The target is an IrrE N-terminal-like domain-containing protein from Bacillota, and the sequence used here may be a single domain of it. The binder is a nanobody (VHH) of 113 residues.

Target sequence: MKAKDIKKLAEDLRKNYNTRNPFELAEKYGIRVVVSKMLPIDRKAYTIRSDNYPTIIIINGRYEHKSQLVLCAHELGHALLHSDDINNFAVTSKNAFKNVEYEANLFAVSLLFNESDFNMKVLNMSNYLLKQVLDYNIAVEE

Starting binder sequence: DVQLVESGGGLVQPGGSLRLSCAASESRIRFFDMAWYRQGPGEQRELVAVIDPRGSTTYADSVKGRFTISRDNAKNMVYLLMSNLRPEDTAVYYCNRLNGTPWGQGTQVTVSS

Modelled complex:
């Protein structure tokens, strides 16, 4: 899927379902989201896939709610975009892994933010910049 | 942009069956609620059936039990199987995302003896 198609997808999901909340969107696709305070602080989020069971997104509840939205949006990007690519990725090159993270970050930024919130086009952002936008909104809850 | 092409319409006798097809130009349709609509002569376009990304379906009361919506996300296809057709089912049938634009040309279904 091309970068512009990923951005368009995120924007269209937002308009069609009248929400940018990744928890609500995950439910639409039968993706179970679990928030757990039992995770170590350095494990922010991850996704569990199975052929026979729904995809599960695990979010570290030790992070603030706003941070959980960011983490969930990133994991939702993986869940929607990389279900087939995960098998290929597991055997794969470093460039394929890097592209997967770029796609998830692009999806998350396009879902959570308006393009007018930035002084540049989202499609012109590097993965580093996309990640920095997301990371700025991540904080640990006391 | 996604282009949607409807096909499979035609002339059929009352009580007959047809299967309509909706072909999408690319795979993004798998993420959306997809729907069939119809527009009879001099009428407004009305919602007939909806299928969500998980395969859950809803139907207008006028077609419930006679029509079946389905999808094949691997082929980028949405289908409408119409059974026990009646003259009042005569319309141009359109496929789209639920509340989506723009509209395709549609496919004409005519139920007449």
């Amino acid at each position: 899927m091309k970068a512009k198609d990923i951005k368009k997808l995120a924007e269209d999901l937002r308009k069609n379902y009248n929400t940018r909340n990744p928890f609500e969107l995950a439910e639409k696709y039968g993706i179970r989201v679990v928030v757990s305070k039992m995770l170590p602080i350095d494990r922010k989020a991850y996704t569990i896939r199975s052929d026979n069971y729904p995809t599960i997104i695990i979010i570290n509840g030790r992070y603030e709610h706003k941070s959980q939205l960011v983490l969930c949006a990133h994991e939702l990007g993986h869940a929607l975009l990389h279900s087939d690519d995960i098998n290929n990725f597991a055997v794969t090159s470093k460039n394929a892994f890097k592209n997967v993270e770029y796609e998830a970050n692009l999806f998350a930024v396009s879902l959570l933010f308006n393009e007018s919130d930035f002084n540049m086009k989202v499609l012109n952002m590097s993965n580093y910049l996309l990640k920095q936008v997301l990371d700025y909104n991540i904080a640990v809850e006391e | 942009d996604v282009q949607l092409v409807e096909s499979g319409g035609g002339l059929v006798q009352p009580g007959g069956s047809l299967r309509l097809s909706c072909a999408a130009s690319e795979s993004r349709i798998r993420f959306f609620d997809m729907a069939w609509y119809r527009q009879g002569p001099g009428e407004q376009r009305e919602l007939v059936a909806v299928i969500d990304p998980r395969g859950s379906t809803t139907y207008a009361d006028s077609v419930k039990g006679r029509f079946t919506i389905s999808r094949d996300n691997a082929k980028n296809m949405v289908y409408l199987l119409m059974s026990n057709l009646r003259p009042e089912d005569t319309a141009v049938y359109y496929c789209n995302r639920l509340n989506g634009t723009p509209w395709g040309q549609g496919t004409q279904v005519t139920v007449s003896s």

The site is largely helical. It comprises the target's stretch from D5 to Y17, a second segment from E27 to Y29, and L80, with the loop residues M1 and G30 alongside. It mixes nonpolar and aromatic side chains, such as L9, L13, Y17 and Y29, with polar and charged ones, such as D12, N16 and K28. Residues are numbered sequentially along each chain, not by an antibody scheme.

All structures and binding effects described here, however plausible, are computed and have not been measured. Each candidate is built from and compared with the parent, meaning the best design up to that point, which is initially the starting binder.

## Candidate 1: R28S

The R28S form of the binder is predicted to grip the target about as tightly as the parent does. In the parent, the CDR1 residue R28 rests against the target's M1, whereas the much shorter serine makes no lasting contact. The contact with the target's N-terminus therefore appears to contribute little in this design. The change is not kept.

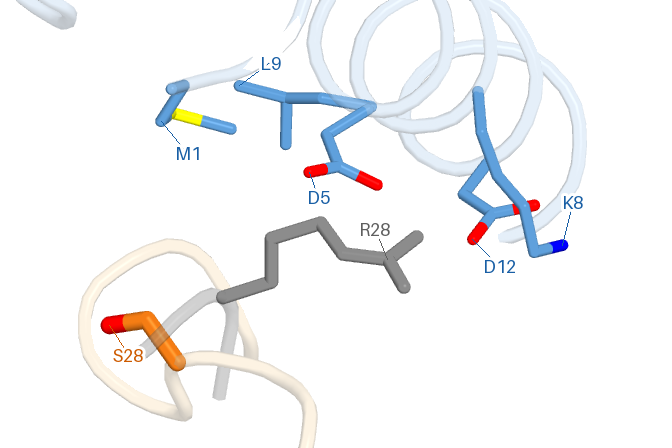
Close-up of R28S near the target's M1, D5, K8, L9 and D12, with the old side chain in gray, the new one in orange and the target's residues in blue. These views use one predicted model apiece and draw its polar contacts as dashes; the text counts only contacts that most of the models share.

## Candidate 2: R54Y

R54Y, when placed in the parent, shifts predicted binding sharply for the worse. The binder's R54, in CDR2, lies against the target's Y29 and G30, where a helix gives way to a loop. With tyrosine, the model cannot place the binder reliably, so no new contacts can be described. A stiff ring may be unable to follow this surface as a flexible arginine does, and the lost positive charge may also matter near the target's E27. The parent is retained.

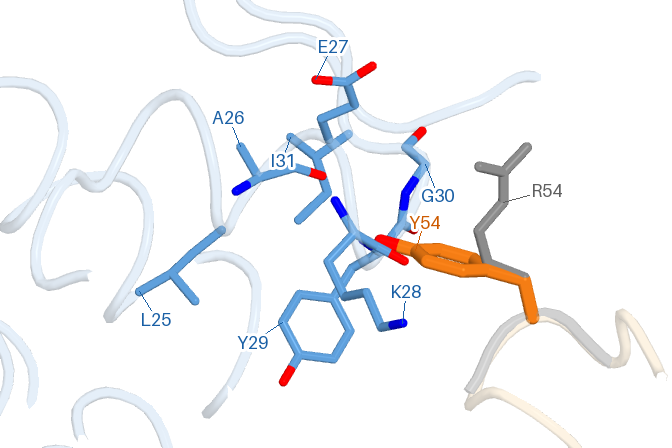
Close-up of R54Y laid onto the parent's pose, beside the target's E27, K28, Y29 and G30.

## Candidate 3: R97N

For the R97N variant, the computed verdict is a greatly impaired binder. R97, in the binder's CDR3, forms a salt bridge with the target's D12, and the variant has no dependable bound arrangement. Asparagine is polar but has neither the charge nor the reach of arginine. The result suggests that this ion pair is an important part of the interface, and R97 stays.

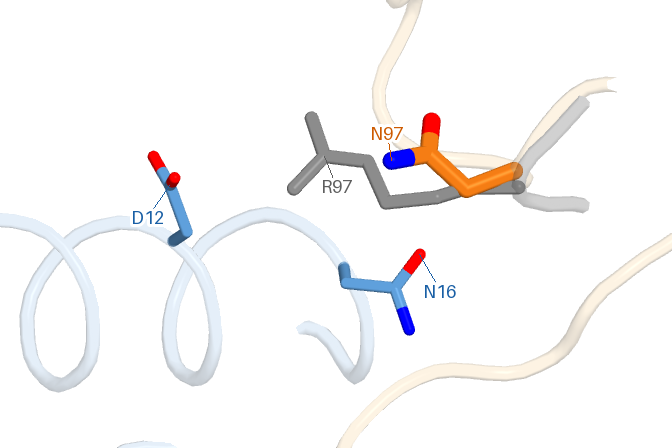
Close-up of R97N with the target's D12 and N16.

## Candidate 4: F32H

F32H is predicted to be highly detrimental to binding relative to the parent. The binder's F32, in CDR1, sits against L9, D12, L13 and N16, which line one face of a target helix. The histidine variant does not settle into a clear binding position. Histidine keeps a flat ring, but a smaller and more polar one, and is probably a poor partner for the leucines. The change is discarded.

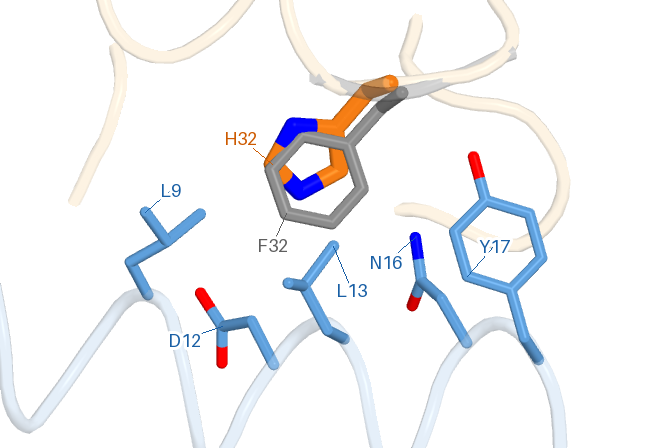
Close-up of F32H laid onto the parent's pose, with the target's L9, D12, L13, N16 and Y17.

## Candidate 5: R30P

Per the model, binding after R30P moves downward relative to the parent. The binder's R30, in CDR1, only grazes the target's L80, yet the placement of the proline variant is uncertain. So slight a contact does not explain the loss. Proline restricts the backbone and removes an amide hydrogen, so it may distort the loop just ahead of the binder's F31 and F32. The parent stands.

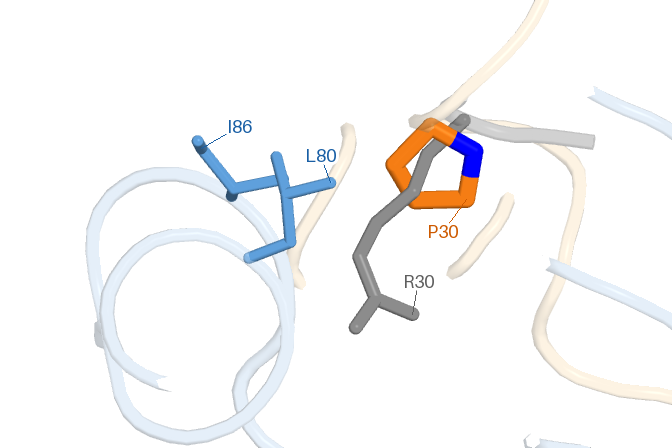
Close-up of R30P with the target's L80 and I86.

## Candidate 6: F31K and D33W

Carrying F31K and D33W, the binder is predicted to be severely impaired in binding. Both positions are in CDR1. In the parent, F31 nestles against the target's L9, Y29 and L80, and its backbone hydrogen-bonds to the target's Y17 and Y29. The binder's D33 forms a backbone hydrogen bond to the target's Y17 and a salt bridge with the target's K28.

No reliable complex emerges for the variant. Lysine brings a charge into largely nonpolar surroundings, while tryptophan removes a charge and adds considerable bulk. Either could be responsible, and neither is kept.

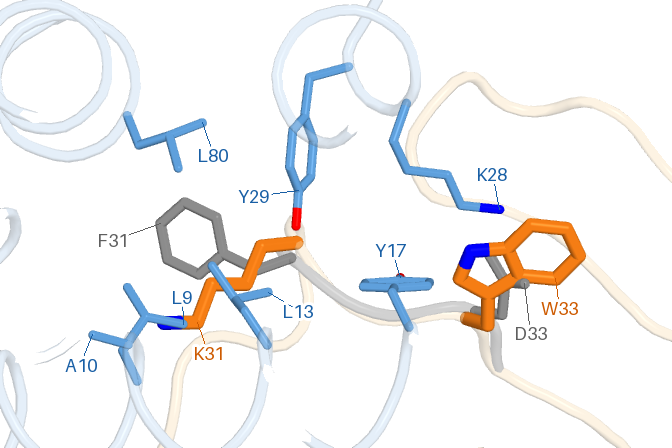
Close-up of F31K and D33W laid onto the parent's pose, with the target's L9, L13, Y17, K28, Y29 and L80.

## Candidate 7: F31E

The F31E form of the binder is expected to grip the target far less tightly. Here position 31 changes alone, and the model again finds no convincing way to dock the binder. Glutamate replaces the ring that meets the target's L9, Y29 and L80 with a carboxylate, which is costly to remove from water. The backbone groups that hydrogen-bond to the target are still present, but they probably need a well-seated side chain to hold them in place. The parent is unchanged.

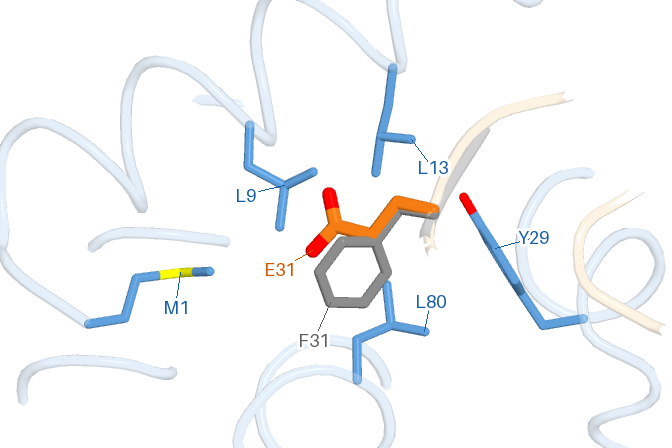
Close-up of F31E laid onto the parent's pose, among the target's M1, L9, L13, Y29 and L80.

## Candidate 8: F31N and R97L

F31N and R97L, when placed together in the parent, produce a large unfavorable shift in predicted binding, and the bound geometry is left unresolved. Asparagine offers little nonpolar surface to the target's L9, Y29 and L80, and leucine cannot form a salt bridge with the target's D12. The loss agrees with the earlier single changes at both binder positions, but it cannot be divided between them. Both changes are dropped.

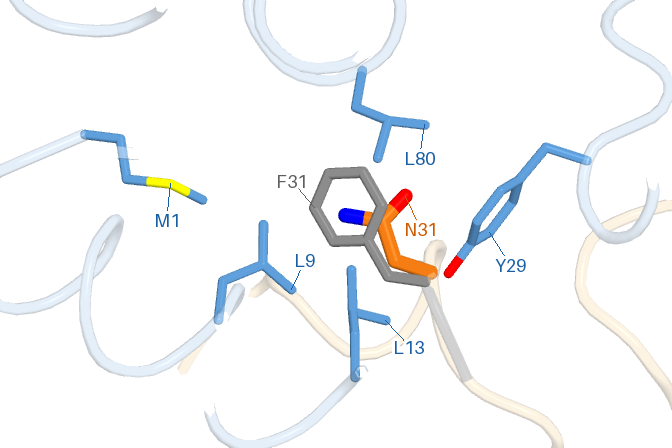
Close-up of F31N laid onto the parent's pose, among the target's M1, L9, L13, Y29 and L80.

## Candidate 9: L98K

For the L98K variant, the computed verdict is an improved binder. Position 98, in CDR3, makes only glancing contact with the target's N16, whether it holds leucine or lysine, so the contacts do not account for the gain. Lysine may simply be better suited to a position at the edge of the interface, where solvent is likely to be close. This candidate becomes the parent.

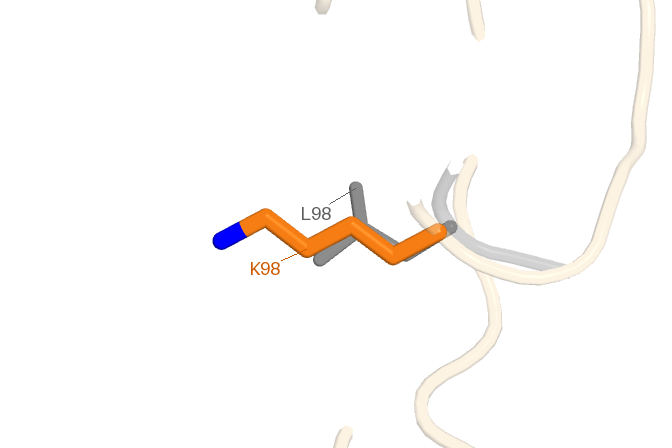
Close-up of L98K, with no target residue near enough to be drawn.

## Candidate 10: F31Y

F31Y is predicted to be roughly neutral for binding relative to the parent. Tyrosine preserves the ring's contacts with the target's L9, Y29 and L80, along with the backbone hydrogen bonds to the target's Y17 and Y29. Its hydroxyl adds a hydrogen bond to the backbone of the target's L80, while the binder's R28 loses a contact that it makes with the target's L9 in this parent.

Set beside F31E, this suggests that the position needs a large ring and can accept a polar group at its tip. The extra hydrogen bond brings no net benefit, and F31 is retained.

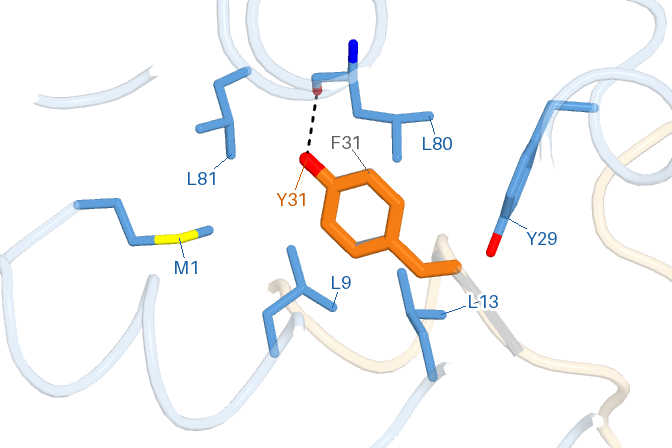
Close-up of F31Y with the target's M1, L9, L13, Y29, L80 and L81.

## Candidate 11: R54S

Per the model, binding after R54S moves steeply downward. In the current parent, the binder's R54 extends along the target's K28, Y29 and G30. Serine is too short to cover that stretch, and the variant cannot be positioned with any certainty. Since both a bulky ring and a small polar side chain fare badly here, the position seems to depend on arginine's flexible length, its charge, or both. R54 remains.

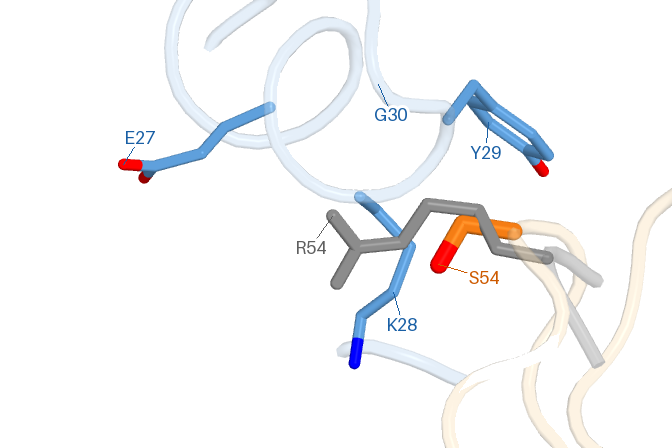
Close-up of R54S with the target's E27, K28, Y29 and G30.

## Candidate 12: D33E

Carrying D33E, the binder is impaired in predicted binding relative to the parent. In this parent, the binder's D33 leans on the target's Y17 and hydrogen-bonds to it through both backbone and side chain. The glutamate variant yields no trustworthy binding geometry. Its charge is the same, so the added methylene group may move the carboxylate out of hydrogen-bonding position, with nothing in this design to compensate. The change is not adopted here.

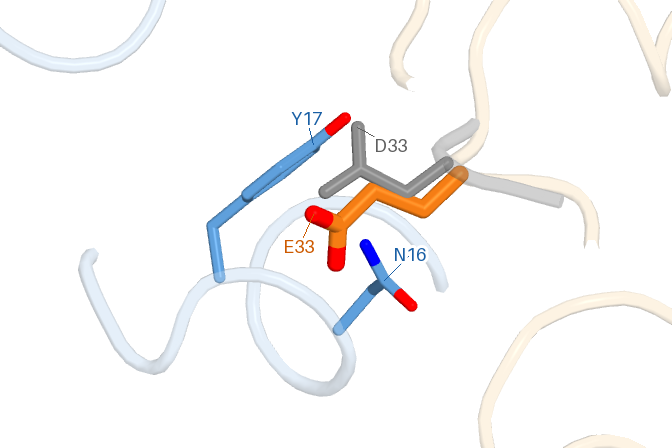
Close-up of D33E with the target's N16 and Y17.

## Candidate 13: T58N and G100M

The form of the binder with T58N and G100M is predicted to grip the target far more tightly. Position 58, in CDR2, has no persistent target contact before or after. At position 100, in CDR3, glycine has none either, but methionine lies across the target's D12, K15 and N16. Its long, flexible side chain can plausibly fit against the hydrocarbon portions of these polar residues.

Elsewhere, the backbones of the binder's D33 and K98 gain hydrogen bonds to the target's N16, and the binder's P53 comes against the target's Y17. The binder's R28 loses its contact with the target's L9. The new contacts point to M100 as the likelier source of the gain, although neither change is tested alone. Both pass into the new parent.

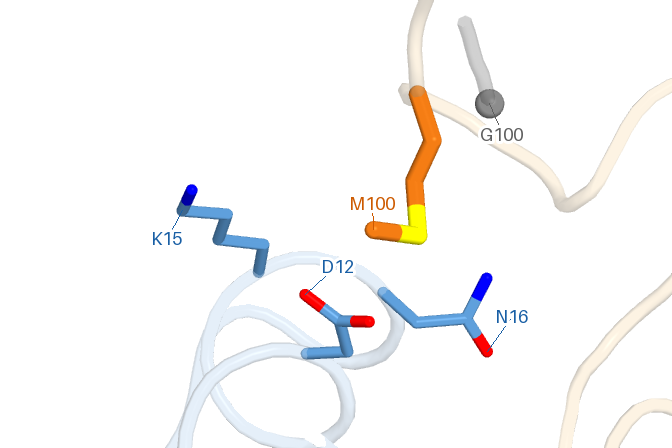
Close-up of G100M with the target's D12, K15 and N16.

## Candidate 14: D33E

D33E, when placed in the parent that now includes N58 and M100, shifts predicted binding favorably. Glutamate keeps the backbone hydrogen bonds to the target's N16 and Y17 and still rests on Y17, but it gives up the side-chain hydrogen bond to that tyrosine. In CDR3, the binder's N99 gains a hydrogen bond to the backbone of the target's N16.

The same change has the opposite effect in candidate 12. One interpretation is that the added contacts around the target's N16 make aspartate's side-chain bond dispensable and allow a small, useful adjustment of the loops. This candidate becomes the parent.

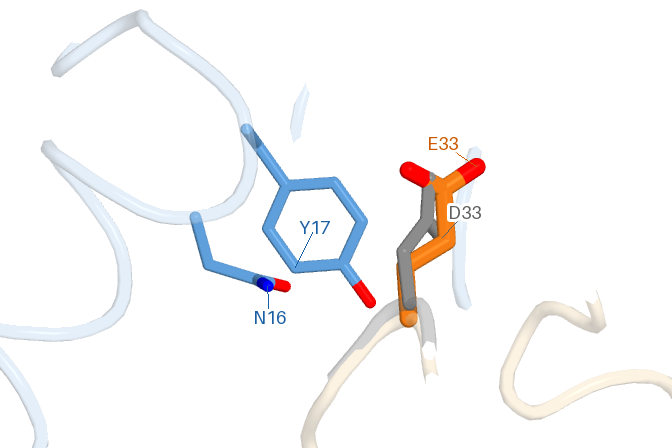
Close-up of D33E in the parent carrying N58 and M100, with the target's N16 and Y17.

## Candidate 15: R28S and F32Q

For the variant with R28S and F32Q, the computed verdict is a greatly impaired binder. In this parent, the binder's R28 contacts the target's M1 and D5 and forms a salt bridge with D5, all of which serine loses. At position 32, glutamine only brushes the target's L9, D12, L13, N16 and Y17, where phenylalanine sits firmly against the same helix.

The F32H result makes the lost phenyl ring the likelier cause. However, the neutral result for R28S comes from a design without the salt bridge to D5, so that change may also contribute here. Neither is kept.

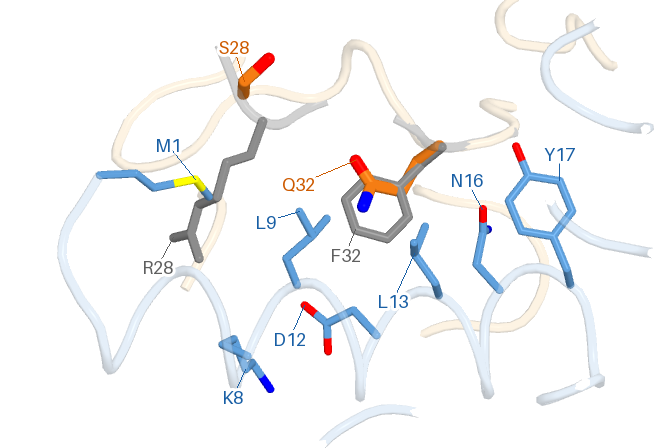
Close-up of R28S and F32Q with the target's M1, K8, L9, D12, L13, N16 and Y17.

## The final design

The best design overall is candidate 14, which differs from the start by D33E, T58N, L98K and G100M. It is predicted to bind far better than the starting binder, and its interface is modelled with confidence.

Final binder sequence: DVQLVESGGGLVQPGGSLRLSCAASESRIRFFEMAWYRQGPGEQRELVAVIDPRGSTNYADSVKGRFTISRDNAKNMVYLLMSNLRPEDTAVYYCNRKNMTPWGQGTQVTVSS

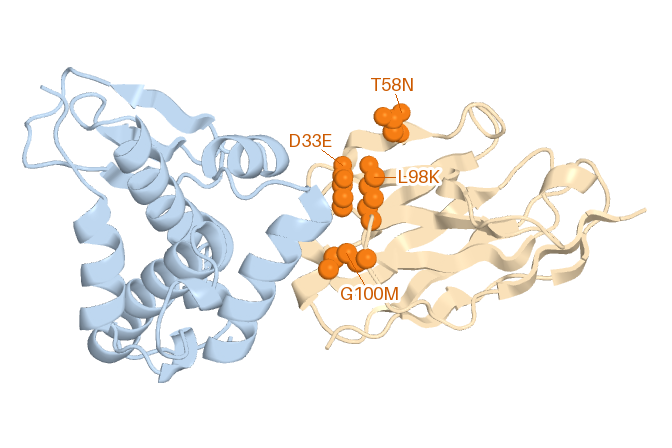
The whole final complex, with the target in pale blue, the binder in pale orange and the side chains that differ from the start as orange spheres.

## What the predictions favor

The predictions favor an interface built around large rings in CDR1. Binder position 31 takes phenylalanine or tyrosine against the target's L9 and L80, with its backbone bonded to the target's Y17 and Y29. Position 32 does best with phenylalanine against the target's L9, D12, L13 and N16. Arginine is preferred at binder position 54, along the target's K28 to G30, and at 97, paired with the target's D12. The binder's R28 appears dispensable at first but is worth keeping once it reaches the target's D5.

Further predicted gains come with lysine at binder position 98 and with methionine at 100, across the target's D12, K15 and N16, the latter tested only alongside N58. Position 33 suits an acidic residue beside the target's Y17, with glutamate favored only once N58 and M100 are present.

The changes to avoid are charged or small polar side chains at binder position 31, polar replacements at 32, proline at 30, and the loss of arginine at 54 or 97.